# Editing an antibody Fv against a bacterial TNase-like domain-containing protein

Target sequence: MDGRGLGAFVERVSDGDTLELVYSLEFGIVRRARARLIGVDTAETFGRAPGSTERVDGERQAAFVRDWVAAGVTPPRQAWPFVALVHGADKYGRDLVDLVRVRDGRSLVADLVAAFPSVAQGARLAGSG

Starting Fv, numbered sequentially along each chain: VH: QVQLQQSGAELVKPGASVKLSCKASGYFFDDSNYYWVKQRPGQGLEWIGEIFPSKGYTNFNEKFKSKATLTVDKSSSTAYMQLSSLTSEDSAVYYCTRSVGFDYWGQGTLVTVSA VL: DIQMTQSPASLSVSVGETVTITCRASENINNQVAWYQQKQGKSPQLLVYAASTLGDGVPSRFSGSGSGTQYSLKINSLQSEDFGSYYCQHWKSSPLTFGGGTKLEIK

The predicted pose of the binder on its target:
């Protein structure tokens, strides 16, 4: 935990581990970023056959993340309903993050892994080959 | 504020088809996945299948694959289930629900198949 | 298909007692399990998801536990409104099967 936290809101959930965020920076500056959830790898939906195990898993995981995000923005609304904990960037220029939901202090990474343990990096090696 | 409002009770004859609706409100329809569950009188719960509204893909319990057809209408925020070739075994309450860990359920639609 | 064997099928208890309902999965479901309460004539309602996470607004007298193939729902200090049927369900893989249910009745 690097401890750097930025006020954030979510513009889009692209899939279960990939989001488009807006951070609040000092002096009224905002920054848009592509972000990847740290320590997880959700199942892939792009290019997968309908009904395949990978596609079904990916759709369920993405819906969980979207519902989790939506729960953070219920009234009373805040300008920055999340804190983004930024842990650097990956080789594709995406920020490596966790989101903490301001209304209840819950971690997105922790909640996602609790509901779908297979998304934790390392856990999938036993099942994926 | 999250609500799933289901269509009213149906009394239908064997061999007919029926289309049940489940209207979502209080959130963006495309953010969730939708699931259908069957419960015969005095009995347990059976998962029928699911639909992913972003692309309309479906996934079924094999037991119901030839019985049920799932669709969505994004413009009305409504999920649909059509049941075909009805028999008395299809007499049940049918629930719609959303996302795994089914946090919200519709009130159920009673379907009675009677000659 | 993953089978969910729920026990007991029914239970007669008094208000104020502590109740434990169990659910055994035929294979490891990695805590991907929920518990639902269904009162007579009503829709099921979520109590617990991901084995131990309490649903919004669910009284703290309910708790879930377990891992692997063995899971439990516990109700401490049973209240009169807790009588009804209880179901476990997994989402480890398709189909998303339910346990057979536990009917909780007043003694």
């Amino acid at each position: 935990m690097d401890g750097r936290g930025l006020g954030a809101f979510v513009e889009r959930v692209s899939d279960g581990d990939t989001l488009e965020l807006v951070y609040s920076l000092e002096f009224g500056i905002v920054r848009r970023a592509r972000a990847r959830l740290i320590g997880v790898d959700t199942a892939e939906t792009f290019g997968r056959a309908p009904g395949s195990t990978e596609r079904v898993d990916g759709e369920r995981q993405a819906a969980f993340v979207r519902d989790w995000v939506a729960a953070g923005v219920t009234p009373p609304r805040q300008a920055w309903p999340f804190v983004a904990l930024v842990h650097g960037a990956d080789k594709y220029g995406r920020d490596l993050v966790d989101l903490v939901r301001v209304r209840d202090g819950r971690s997105l990474v922790a909640d996602l892994v609790a509901a779908f343990p297979s998304v934790a990096q390392g856990a999938r090696l036993a099942g994926s080959g | 504020q999250v609500q799933l409002q289901q269509s009213g009770a149906e009394l239908v004859k064997p061999g007919a088809s029926v289309k049940l609706s489940c209207k979502a409100s209080g959130y963006f329809f495309d953010d969730s996945n939708y699931y259908w569950v069957k419960q015969r009188p005095g009995q347990g719960l059976e998962w029928i299948g699911e639909i992913f509204p972003s692309k309309g893909y479906t996934n079924f319990n094999e037991k119901f694959k030839s019985k049920a057809t799932l669709t969505v209408d994004k413009s009305s925020s409504t999920a649909y289930m059509q049941l075909s070739s009805l028999t008395s075994e299809d007499s049940a309450v049918y629930y719609c629900t959303r996302s795994v860990g089914f946090d919200y359920w519709g009130q159920g639609t009673l379907v009675t198949v009677s000659a | 298909d993953i089978q969910m064997t729920q026990s007991p099928a029914s239970l007669s208890v008094s208000v104020g007692e502590t109740v434990t309902i169990t659910c055994r999965a035929s294979e490891n479901i990695n805590n991907q399990v929920a518990w639902y309460q269904q009162k007579q004539g009503k829709s099921p309602q979520l109590l617990v998801y991901a084995a131990s996470t309490l649903g919004d607004g669910v009284p703290s007298r309910f708790s879930g536990s377990g891992s692997g193939t063995q899971y439990s729902l516990k109700i401490n200090s049973l209240q009169s409104e807790d009588f009804g049927s209880y179901y476990c369900q997994h989402w480890k893989s398709s189909p998303l099967t339910f346990g057979g249910g536990t009917k909780l009745e007043i003694k």

All structures and changes in binding described here come from computation, not measurement.

## VH E50F

VH Glu50, in CDR-H2, forms a salt bridge with Arg60 on a target helix, and this variant replaces it with phenylalanine. Predicted affinity is far lower, and the Fv cannot be placed reliably on the target. The likely cause is that a bulky, neutral ring leaves the arginine without its charge partner.

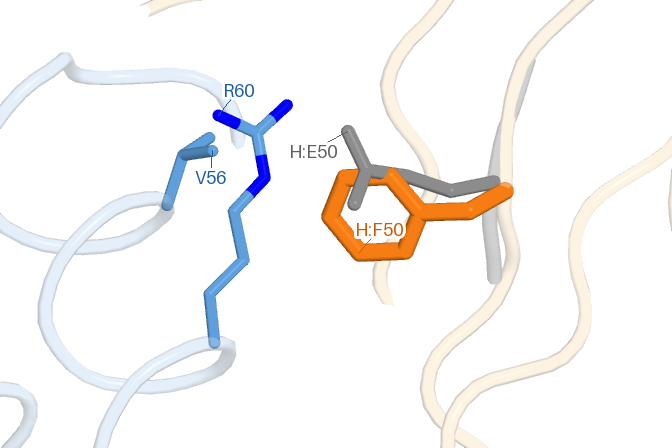
VH E50F is overlaid on the parent pose near target Val56 and Arg60, with the old side chain gray, the new one orange and target residues blue. The close-ups each come from a single predicted structure, whose polar contacts are dashed; the discussion ignores those that don't recur across predictions.

## VH N33R and K55G

VH Asn33, in CDR-H1, hydrogen-bonds to the backbone of target Glu59 and rests against Ala63. VH Lys55, in CDR-H2, lies near the like charge of target Arg55. With arginine and glycine in their places, computed binding drops sharply and no dependable pose emerges. Arginine may be too long to fit against the helix, although the two edits cannot be judged separately.

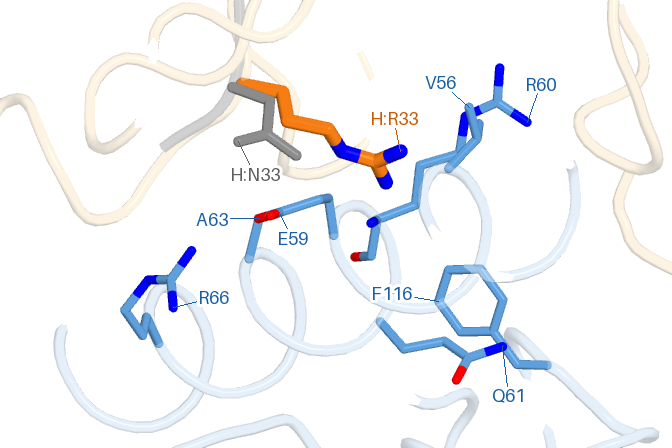
VH N33R is laid onto the parent pose beside target Glu59, Arg60, Ala63 and Arg66.

## VH D31G

This edit removes the side chain of VH Asp31, which leans on target Arg66 from CDR-H1. Predicted affinity is essentially unchanged. Glycine only grazes Arg66, while VL Tyr49 gains a hydrogen bond to target Arg106. Either the aspartate contributes little or the new bond offsets its loss.

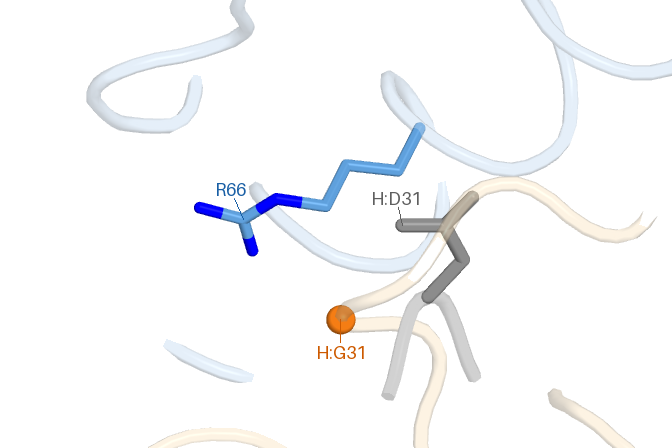
VH D31G is shown with target Arg66.

## VH D31S

Serine is next at the same position, where the parent's aspartate meets target Arg66. Computed binding again holds level. Serine keeps the contact without the charge, and the two variants together suggest that an acid is optional here. The parent sequence retains Asp31.

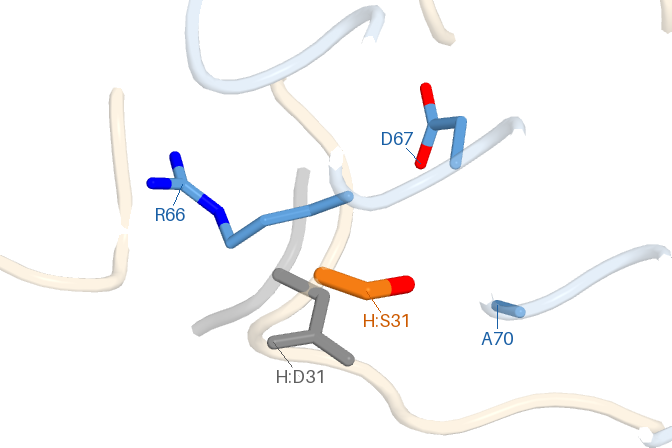
VH D31S appears beside target Arg66, Asp67 and Ala70.

## VH R98Y

VH Arg98, at the base of CDR-H3, makes only glancing contact with target Asp67. Changing it to tyrosine gives a much lower predicted affinity and leaves the pose uncertain. So light a contact hardly explains the loss, but the arginine may supply useful positive charge near Asp67 or support the loop's shape.

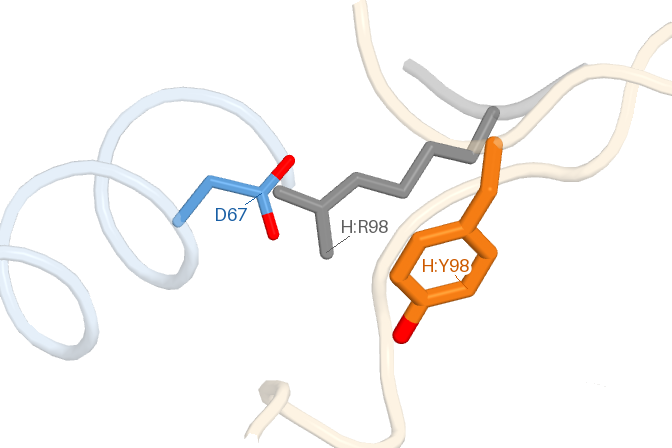
VH R98Y is superimposed on the parent pose near target Asp67.

## VL Q32L and L96G

VL Gln32, in CDR-L1, sits against target Pro117, and VL Leu96, in CDR-L3, against target Arg60. They become leucine and glycine. Computed binding goes down steeply, with no trustworthy model of the complex. Glycine could leave a cavity beside Arg60, and leucine lacks glutamine's hydrogen-bonding amide, so either edit might be responsible.

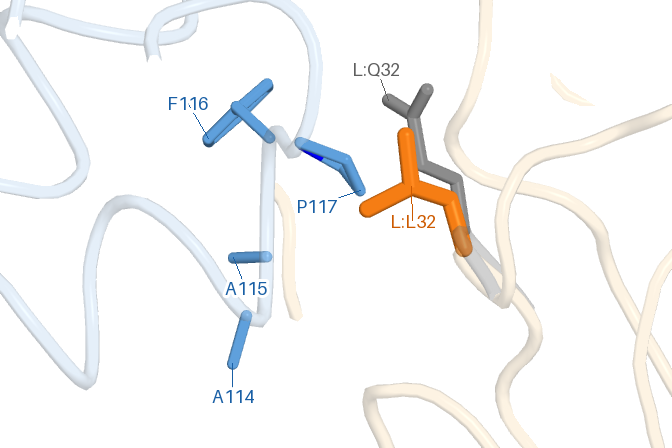
VL Q32L is overlaid on the parent pose by target Ala114, Ala115, Phe116 and Pro117.

## VL Y49N

The framework residue VL Tyr49 brushes target Phe64 and Arg106, and here it becomes the smaller asparagine. The variant's predicted affinity is far lower, and its placement is unresolved. Those faint contacts do not account for this. The ring may instead help brace the neighboring loops.

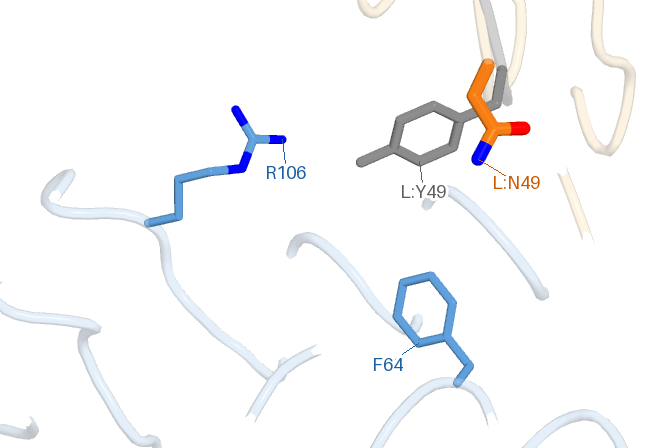
VL Y49N is laid onto the parent pose with target Phe64 and Arg106.

## VH N33A

This time VH Asn33, with its hydrogen bond to the target Glu59 backbone and its contact with Ala63, is trimmed to alanine. Computed binding goes up, and the variant becomes the parent sequence.

Alanine scarcely reaches Ala63, but its neighbors rearrange. VH Phe52 leaves target Val56 for Arg60 and Ala63, VH Tyr57 picks up Val56, and VH Val100 loses Arg60. A small side chain probably lets CDR-H2 settle better against the helix, which would also fit the result for the variant containing arginine here.

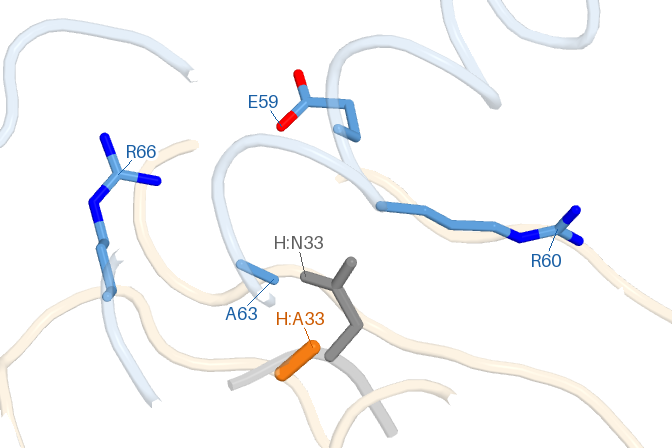
VH N33A is shown with target Glu59, Arg60, Ala63 and Arg66.

## VH D30E and R98T

VH Asp30, in CDR-H1, has no persistent target contact, whereas VH Arg98 now lies against target Asp67 and forms a salt bridge with it. With glutamate and threonine substituted, predicted affinity is much lower and no reliable pose is found. Losing the salt bridge is the likelier cause, since tyrosine at 98 also fares badly, but D30E is not tested alone.

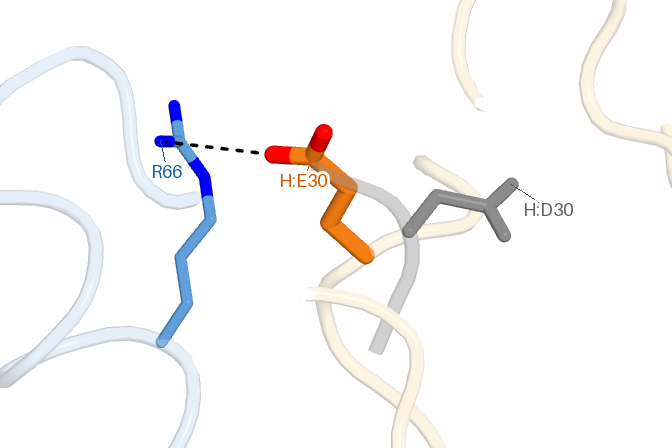
VH D30E is shown near target Arg66.

## VH Y27I

VH Tyr27, in CDR-H1, contacts target Ala70 and is exchanged for isoleucine. Predicted affinity is higher, so the edit joins N33A in the parent sequence.

Isoleucine makes no lasting contact of its own. Elsewhere, VH Tyr57 reaches target Gly51, the backbone of VH Ser99 hydrogen-bonds to target Asp67, and VL Asp56 forms a salt bridge with target Arg103. The benefit seems indirect, perhaps because removing the ring lets the Fv sit a little differently.

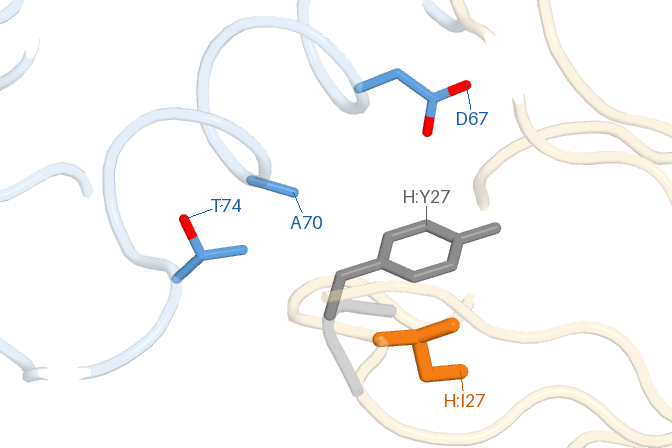
VH Y27I appears with target Asp67, Ala70 and Thr74.

## VH S99G

In CDR-H3, VH Ser99 hydrogen-bonds to the backbone of target Ala63 and engages Asp67 through both side chain and backbone. On its replacement by glycine, computed binding goes down.

Glycine hardly meets Asp67, VH Phe102 loses target Phe64 and Asp67, and VH Tyr57 loses Gly51. A new salt bridge from VH Lys55 to target Glu59 and new VH Val100 contacts with Phe64 and Phe116 do not compensate. Serine probably provides both a polar anchor and a suitable loop conformation.

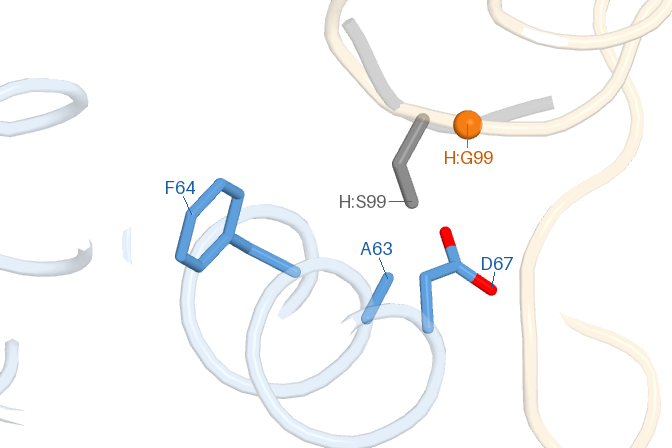
VH S99G is shown beside target Ala63, Phe64 and Asp67.

## VH Y57V and G101I

VH Tyr57, in CDR-H2, spreads across target Pro50, Gly51, Arg55, Val56 and Glu59, and hydrogen-bonds to the Gly51 backbone. VH Gly101, in CDR-H3, has no consistent contact. Valine and isoleucine take their places. The pair has a higher predicted affinity, and both edits are carried forward.

The pose shifts. VH Val57 keeps only Arg55, while VH Ile101 meets target Phe64 and VH Val100 gains Phe116. VH Phe28 leaves target Val73, and VH Ser99 gives up hydrogen bonds to Ala63 and Asp67. Nonpolar contact with the target's phenylalanines plausibly outweighs these losses, though neither edit can be credited alone.

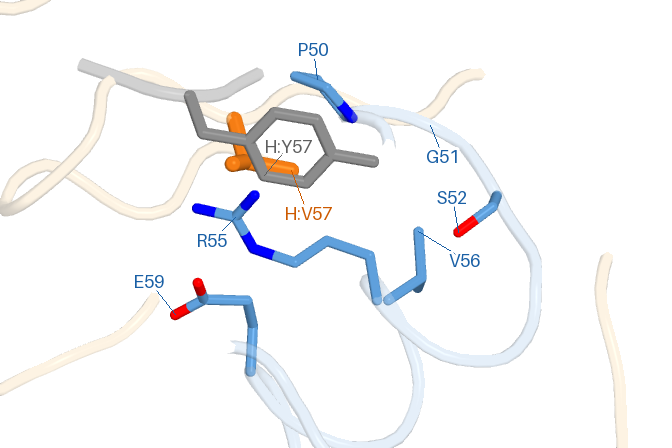
VH Y57V is shown with target Pro50, Gly51, Arg55, Val56 and Glu59.

## VL Y49V and A50L

VL Tyr49 skims target Arg106, and VL Ala50, in CDR-L2, rests on target Ala114. Making them valine and leucine lowers computed binding.

Leucine still touches Ala114, but valine has no stable contact. VH Val100 loses target Phe116, VH Ile101 loses Phe64 and VL Trp91 loses its packing against Ala115, despite gains for VH Phe52 at Ala63 and VH Val57 at Glu59. The larger leucine may push the nonpolar surfaces apart, or the tyrosine ring may be missed, as Y49N suggests.

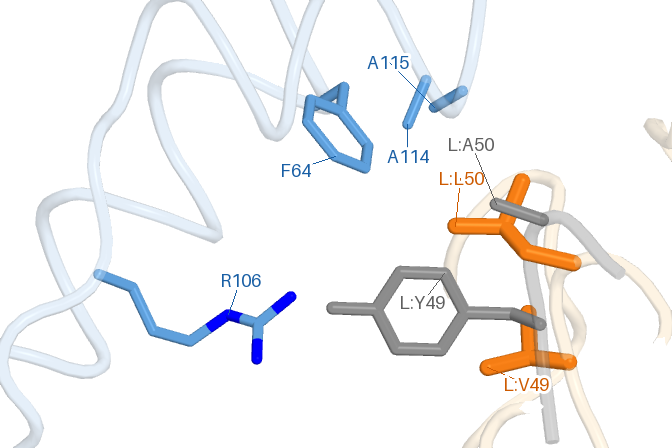
VL A50L and Y49V appear with target Phe64, Arg106, Ala114 and Ala115.

## VH S99P

In the shifted pose, VH Ser99 only lightly touches target Phe64 and Asp67. With proline here, predicted affinity is lower.

Proline lies against Asp67, and VH Phe28 gains target Phe9, Ala70 and Val73, but VH Arg98 loses its packing against Asp67 and VH Val57 leaves Arg55. Since both flexible glycine and rigid proline do worse than serine, this position may matter for the shape of CDR-H3.

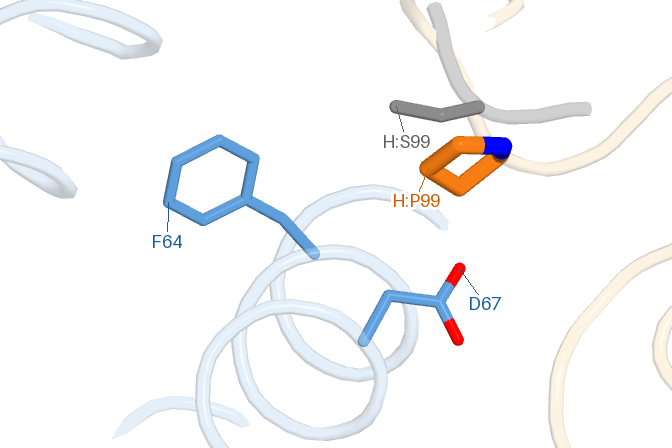
VH S99P is shown with target Phe64 and Asp67.

## VH V100L

VH Val100, in CDR-H3, touches target Arg60 and Phe116, and this edit enlarges it to leucine. Computed binding falls. Leucine keeps both contacts and VH Phe52 gains target Ala63, but VH Ile101 loses Phe64 and VL Trp91 loses Phe116. The longer side chain appears to crowd a space that valine already fills.

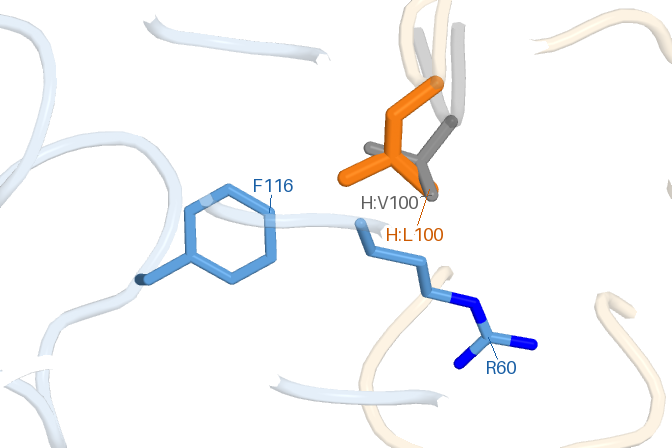
VH V100L appears with target Arg60 and Phe116.

## VL T53V

VL Thr53, in CDR-L2, just reaches target Arg106 and is swapped for the similarly shaped valine. Predicted affinity stays about the same. Valine makes the same marginal contact, so the hydroxyl seems to matter little, and the parent sequence keeps threonine.

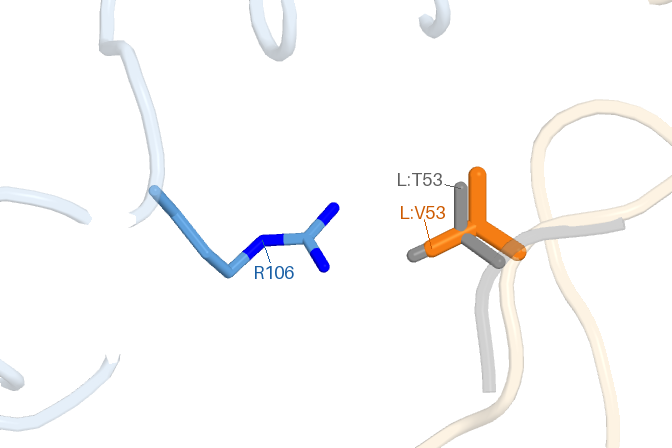
VL T53V is shown beside target Arg106.

## The resulting design

The best design carries VH Y27I, N33A, Y57V and G101I, with VL unchanged. Its interface is modelled with confidence, and its predicted affinity is far higher than that of the starting Fv.

Final sequence: VH: QVQLQQSGAELVKPGASVKLSCKASGIFFDDSAYYWVKQRPGQGLEWIGEIFPSKGVTNFNEKFKSKATLTVDKSSSTAYMQLSSLTSEDSAVYYCTRSVIFDYWGQGTLVTVSA VL: DIQMTQSPASLSVSVGETVTITCRASENINNQVAWYQQKQGKSPQLLVYAASTLGDGVPSRFSGSGSGTQYSLKINSLQSEDFGSYYCQHWKSSPLTFGGGTKLEIK

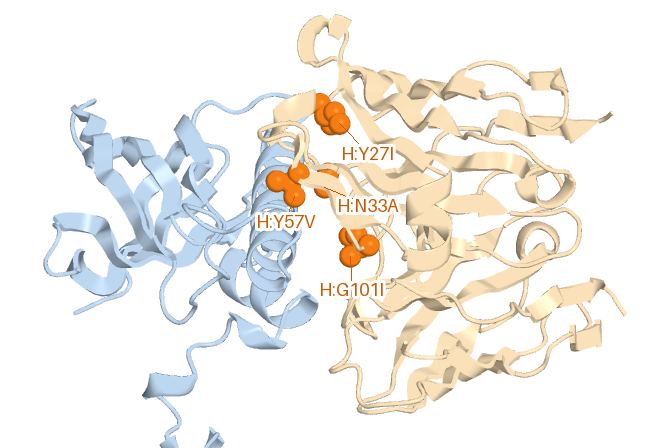
The whole complex is shown with the target pale blue, the Fv pale orange and the side chains that differ from the start as orange spheres.

## What the predictions favor

The predictions favor complementary charges along the target helix bearing Arg60 and Asp67. VH Glu50 pairs with Arg60 and VH Arg98 with Asp67, backed by hydrogen bonds from VL Ser94 and VH Ser32, respectively. VH Asp31 also ends in a salt bridge, with target Arg66, although glycine and serine are tolerated there in the starting design.

Alongside these, the target seems to want closely fitted nonpolar side chains: VH Phe52 against Glu59 and Arg60, VH Val100 against Phe116, VH Ile101 against Phe64, and VL Trp91 against Ala115 and Phe116. VL Gln32 and Trp91 add hydrogen bonds to the target Ala115 backbone. Alanine is preferred to asparagine at VH 33, and isoleucine to tyrosine at VH 27, both apparently through effects on other contacts.

The computed results argue against removing the charges at VH 50 and 98, enlarging VH Val100, or putting glycine or proline at VH 99. They also favor keeping VL Tyr49, whose faint contact with the target understates its apparent importance.